An antibody Fv against a bacterial plasmid stabilization protein

The starting design is an Fv that lays its long heavy CDR-H3 along a strand of a bacterial plasmid stabilization protein, with the light chain against the neighboring helices. All structures and binding effects here come from computation rather than experiment.

Target: MAEYRVFETNQFYKDLTKLAPHRENQIRAKLVKYCYPQIRQEPHFGPNIKRLKGWEPPTWRYRIGDWRFFYEIDEPNKIVSFLTMEHRREAYR

Starting design: VH: EVQLVESGGGLVQPGGSLRLSCAASGFTFSIYAMHWVRQAPGKGLEWVASILSMRGTISYADSVKGRFTISADTSKNTAYLQMNSLRAEDTAVYYCARSLELDYGVIIGGLIFAYWGQGTLVTVSS VL: DIQMTQSPSSLSASVGDRVTITCRASQSIDNWLAWYQQKPGKAPKLLIYSASKLQSGVPSRFSGSRSGTDFTLTISSLQPEDFATYYCQQFNDDDALTFGQGTKVEIK

Numbering runs sequentially along each chain. Heavy Ile107 and Gly109 pair backbone to backbone with target Val6 and Glu8, while heavy CDR-H1 and CDR-H2 cover target Phe7 and Ile79. The light chain meets the target helix bearing Tyr13 and Lys14. Each mutant is compared with its parent, the best design so far.

The first mutant is heavy Met54→Phe/light Ser50→Leu. The methionine rests on target Phe7 and Ile79, and the serine hydrogen-bonds to target Tyr13. Computed binding hardly moves, and the parent stays. Phe54 also reaches target Asp74, and heavy Arg55 gains a hydrogen bond to target Ser81. Leu50 trades its hydrogen bond for packing on target Tyr13 and Thr17, and light Lys53 loses its salt bridge to target Glu24. Gains and losses may cancel.

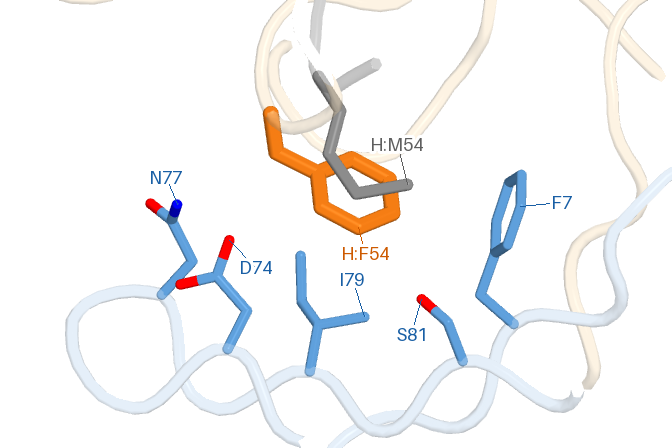
Heavy Met54→Phe near target Phe7, Asp74 and Ile79, with the old side chain gray, the new one orange and target residues blue. Here and below, any dashes link polar atoms that lie close in one sampled model; the text goes by what most predictions agree on, which may be fewer bonds.

Next comes heavy Tyr104→Arg/light Lys53→Leu. The CDR-H3 tyrosine lies against target Val32 and Tyr36, hydrogen-bonds to Arg28 and binds Arg40 through its backbone; the CDR-L2 lysine pairs with target Glu24, close to Arg28. The pair is predicted to impair binding and is dropped. No reliable pose emerges. An arginine among target arginines and a lost salt bridge are both plausible causes.

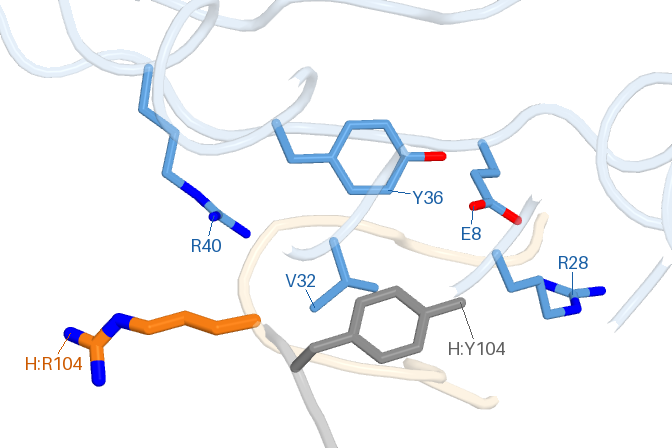
Heavy Tyr104→Arg, overlaid on the parent's pose, with target Arg28, Val32, Tyr36 and Arg40.

In heavy Gly105→Ser/light Asp94→Leu, the glycine only grazes target Val6 and Arg40, whereas the CDR-L3 aspartate forms a salt bridge with target Lys14. Computed binding goes down sharply, so neither is kept. The mutant cannot be placed with confidence. Leucine cannot pair with the lysine, and serine may disturb a loop shape that needs glycine, but the effects are not separable.

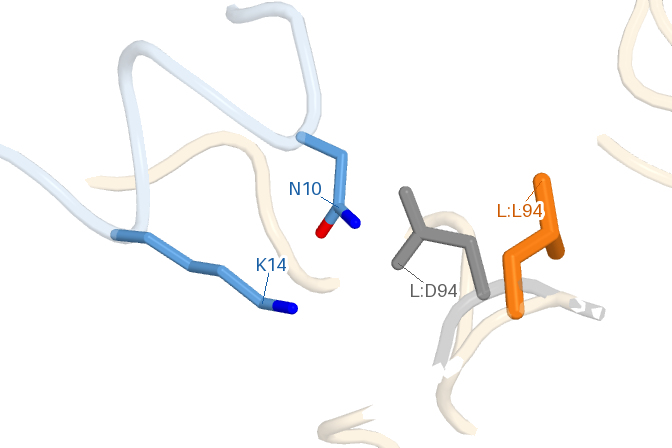
Light Asp94→Leu, superimposed on the parent's pose, beside target Asn10 and Lys14.

Heavy Gly110→Tyr adds a ring to CDR-H3 where the glycine just brushes target Asn10. Predicted binding is essentially unchanged, and glycine stays. The tyrosine packs against target Asn10, Tyr13 and Lys14, hydrogen-bonding to Lys14 and, by its backbone, to Asn10. There seems to be room here, though the new contacts bring no evident benefit.

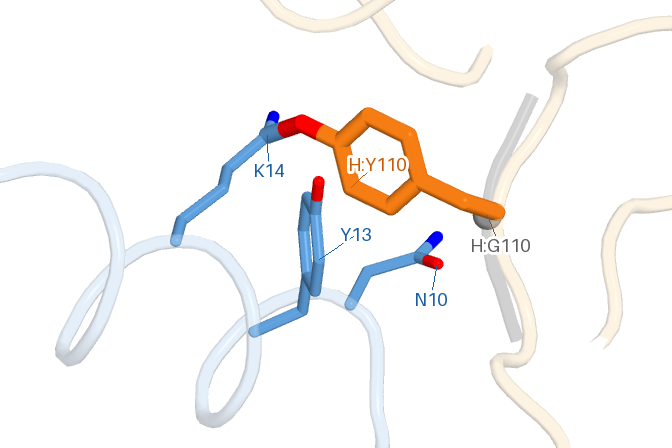
Heavy Gly110→Tyr with target Asn10, Tyr13 and Lys14.

Heavy Val106→Gly removes a side chain that sits against target Val6, Glu8 and Tyr36. This mutant is expected to be a weaker binder and is set aside. Its pose is uncertain. The valine probably both fills space between strand and helix and, being β-branched, keeps the loop extended.

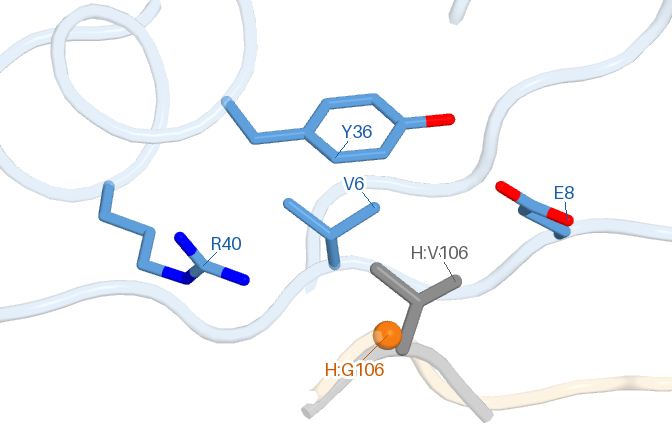
Heavy Val106→Gly with target Val6, Glu8, Tyr36 and Arg40.

Heavy Leu52→Thr/Gly110→Phe changes two residues in light contact, the CDR-H2 leucine with target Phe7 and the glycine with target Asn10. Computed binding goes down, and the parent stands. Thr52 makes no consistent contact, while Phe110 packs on Asn10 and hydrogen-bonds to it through the backbone. Since tyrosine was tolerated at 110, bulk alone is an unlikely cause; the loss of the leucine or the ring's missing hydroxyl could be responsible.

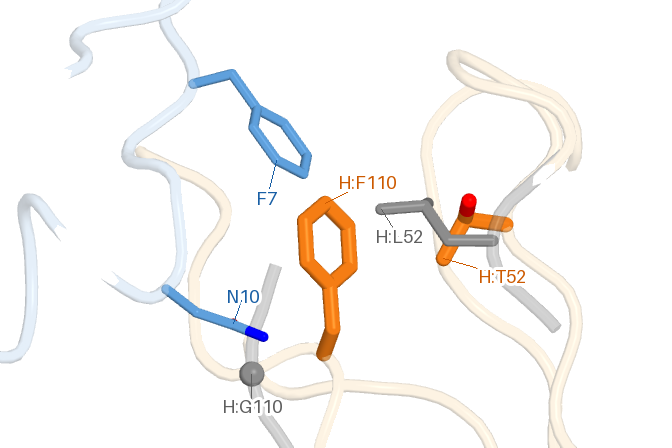
Heavy Leu52→Thr and Gly110→Phe with target Phe7 and Asn10.

Light Asp30→Tyr/Ser50→Val replaces a CDR-L1 aspartate at the fringe of target Lys18 and the serine bonded to target Tyr13. The combination is predicted to impair binding severely and is discarded. No trustworthy pose results. The earlier leucine mutant gave up that hydrogen bond without a net cost, so suspicion falls on valine's branching or on the changed charge and size near Lys18.

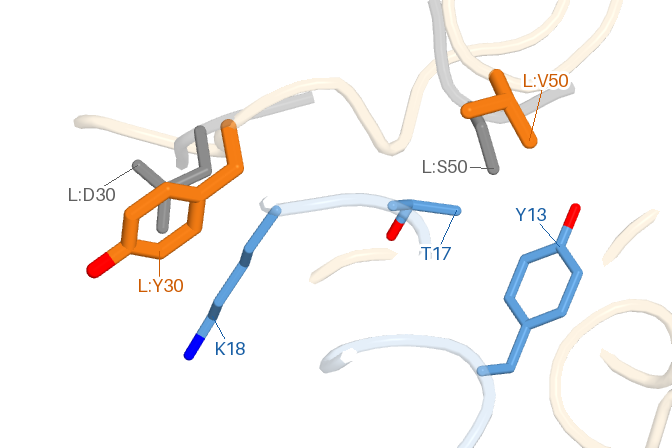
Light Asp30→Tyr and Ser50→Val with target Tyr13, Thr17 and Lys18.

Light Lys53→Arg revisits the lysine that bridges to target Glu24 near Arg28. Computed binding stays level, and lysine is retained. Arginine keeps both the salt bridge and the like-charge neighbor, so either cation appears to serve.

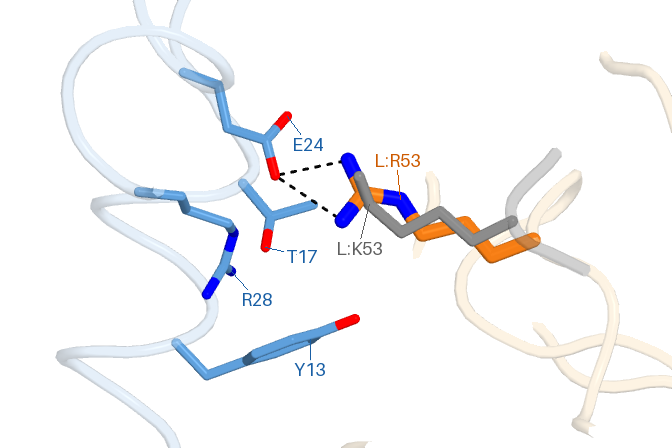
Light Lys53→Arg with target Glu24 and Arg28.

Heavy Met54→Phe/light Asn92→Tyr alters the methionine on target Phe7 and Ile79 and a CDR-L3 asparagine whose backbone binds target Lys14. Computed binding goes up, making this the parent. Both positions keep their contacts, and heavy Ile31 now also packs on target Arg5. An aromatic ring may suit the hydrophobic patch, but Phe54 gave no net gain alongside light Leu50, and neither mutation can be credited alone.

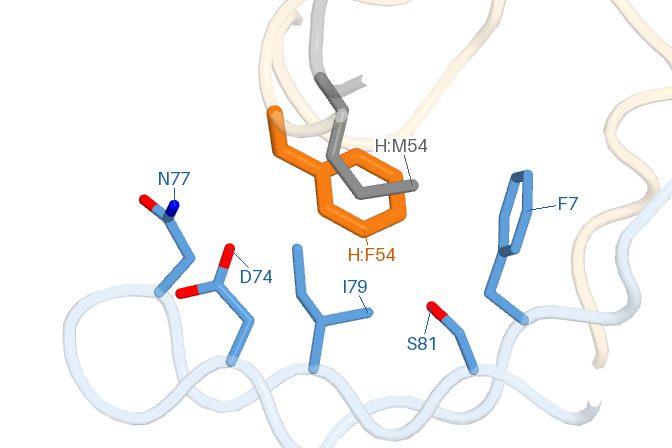
Heavy Met54→Phe with target Phe7, Asp74 and Ile79.

Heavy Ile31→Phe enlarges the CDR-H1 residue lying over target Arg5, Phe7 and Ile79. No real change in binding is predicted, and isoleucine remains. The ring holds Arg5 and Ile79 but loses Phe7, suggesting that extra bulk fits no better.

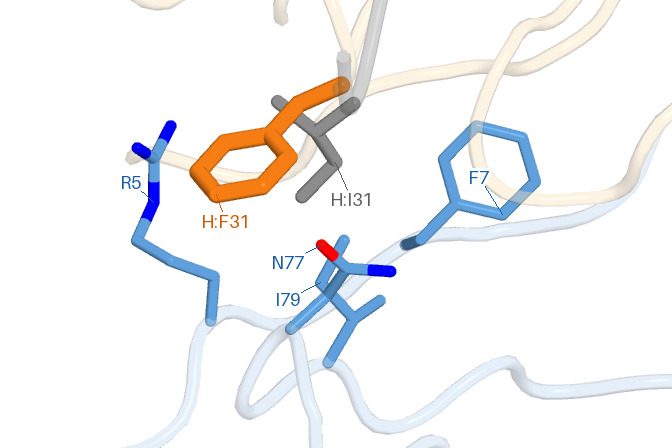
Heavy Ile31→Phe with target Arg5, Phe7 and Ile79.

In light Tyr92→Gly/Asp93→Asn, the tyrosine binds target Lys14 through its backbone and the aspartate has no stable contact. The mutant is expected to be a stronger binder and becomes the parent. Gly92 keeps the backbone bond, so the ring is dispensable, and Asn93 likewise makes no lasting contact. The contacts do not explain the gain; loop conformation or charge might.

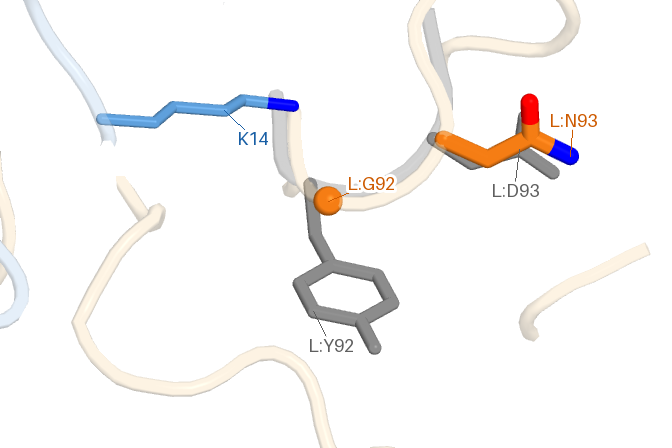
Light Tyr92→Gly and Asp93→Asn near target Lys14.

Heavy Ile108→Thr puts a smaller, polar residue in place of one packed on target Tyr13. Computed binding goes down, so isoleucine is kept. Threonine still touches Tyr13, as heavy Leu102, heavy Ile112 and light Phe91 now do too. These additions apparently cannot replace isoleucine's hydrophobic fit against the ring.

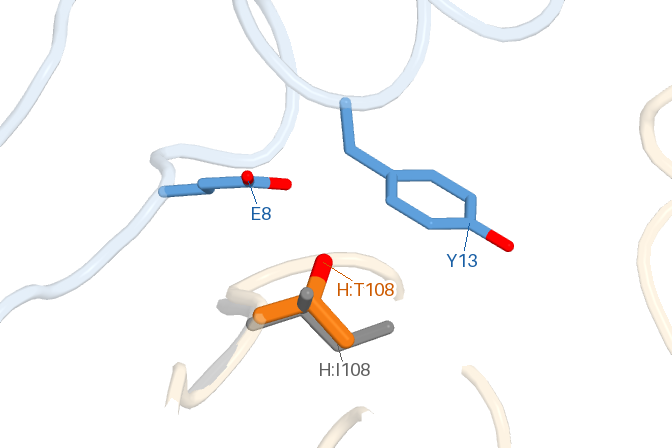
Heavy Ile108→Thr with target Glu8 and Tyr13.

Heavy Arg55→Gly strips a CDR-H2 side chain that in this parent lies on target Phe7, pairs with Glu72 and hydrogen-bonds to Ser81. The mutation is predicted to impair binding and is not taken forward. Glycine keeps none of these contacts, which probably accounts for the loss.

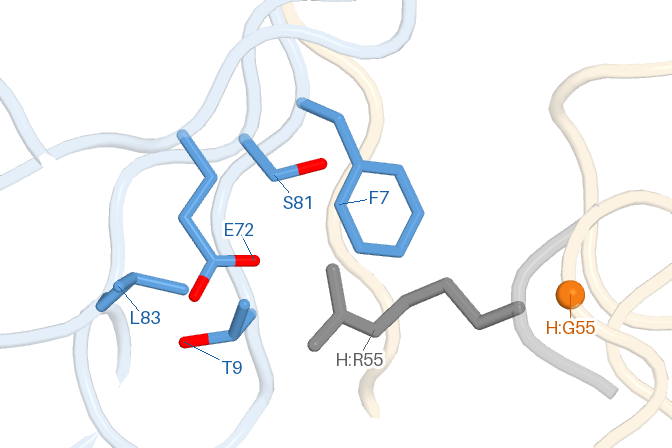
Heavy Arg55→Gly with target Phe7, Glu72 and Ser81.

Heavy Ile107→Val trims the residue that pairs with the backbone of target Val6 and Glu8 and leans on Phe7. Computed binding goes up, and the valine is carried forward. Those contacts all persist, although light Gly92 loses its bond to target Lys14. Perhaps the shorter side chain seats more easily; the contacts offer no clear reason.

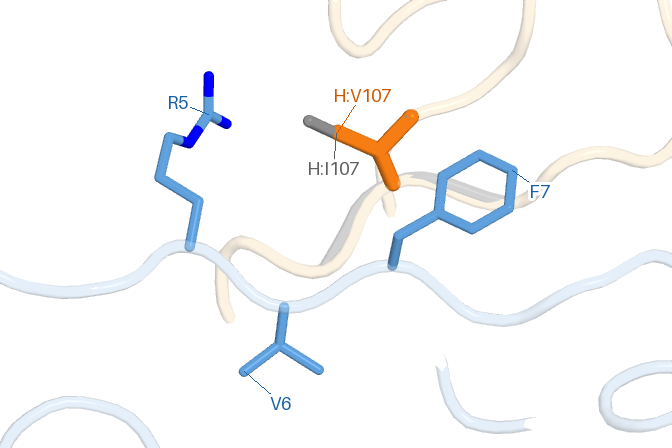
Heavy Ile107→Val with target Arg5, Val6 and Phe7.

Heavy Arg55→Lys/Ile108→Arg changes the arginine, here on target Phe7 and Ser81, and the isoleucine, on target Glu8 and Tyr13. This is expected to be a much weaker binder, and the parent is retained. Lys55 pairs with target Glu72 but leaves Phe7 and Ser81. Arg108 still meets Tyr13 and bridges to Glu8, yet comes close to target Arg28. Heavy Glu101 also loses a salt bridge to target Arg5. Repulsion and poorer packing may outweigh the new ion pairs, though either mutation could be to blame.

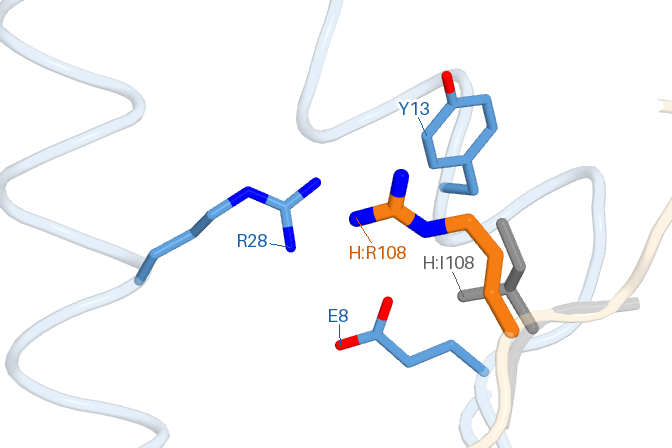
Heavy Ile108→Arg with target Glu8, Tyr13 and Arg28.

Heavy Val107→Pro again changes the residue paired with target Val6 and Glu8 and packed on Phe7. It is predicted to improve binding and is adopted. Proline, which has no amide hydrogen, keeps the backbone bond to Glu8 but loses Val6 and the Phe7 packing. Heavy Val106 now reaches Phe7, and heavy Leu102 and Leu111 touch target Tyr13 and Asn10, respectively. A compact residue seems to suit this spot, and the ring may also stiffen the loop in its bound shape.

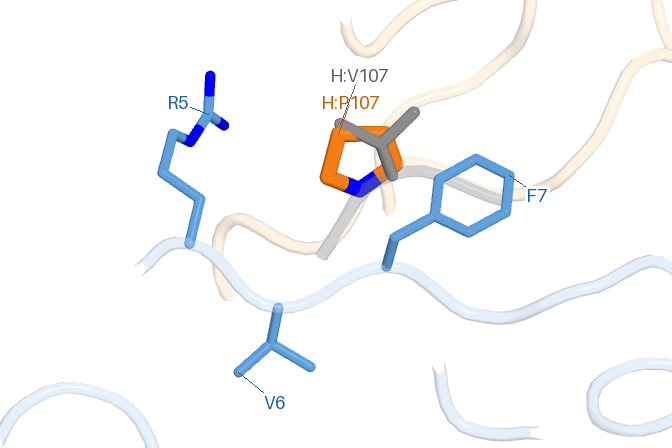
Heavy Val107→Pro with target Arg5, Val6 and Phe7.

That mutant is the best overall, carrying heavy Met54→Phe/Ile107→Pro and light Asn92→Gly/Asp93→Asn. Its interface is modelled with confidence, and it is expected to be a far stronger binder than the start.

Final design: VH: EVQLVESGGGLVQPGGSLRLSCAASGFTFSIYAMHWVRQAPGKGLEWVASILSFRGTISYADSVKGRFTISADTSKNTAYLQMNSLRAEDTAVYYCARSLELDYGVPIGGLIFAYWGQGTLVTVSS VL: DIQMTQSPSSLSASVGDRVTITCRASQSIDNWLAWYQQKPGKAPKLLIYSASKLQSGVPSRFSGSRSGTDFTLTISSLQPEDFATYYCQQFGNDDALTFGQGTKVEIK

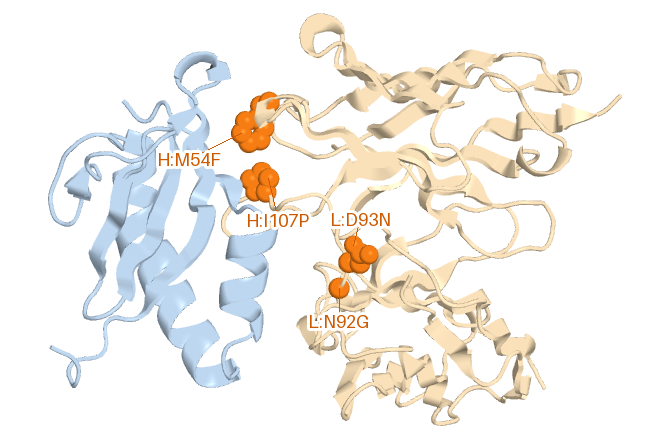
The final complex, with the target pale blue, the binder pale orange and side chains that differ from the start as orange spheres.

Against this target, the predictions favor a CDR-H3 that pairs with the backbone of target Glu8, with valine at heavy 106, a compact residue, preferably proline, at 107, and hydrophobic isoleucine at 108 against target Tyr13. Around target Phe7 and Ile79 they favor hydrophobic side chains at heavy 31, 52 and 54, and arginine at 55 reaching target Ser81. Mutant pairs suggest, less firmly, keeping heavy Tyr104 and Gly105, light Asp94 opposite target Lys14, and a cation at light 53 opposite target Glu24. Light 92 works through its backbone and can be glycine. They argue against stripping heavy 55 or 106, making heavy 108 polar and, tentatively, bringing new positive charge near target Arg28. Larger aromatic residues at heavy 31 or 110 bring no predicted gain.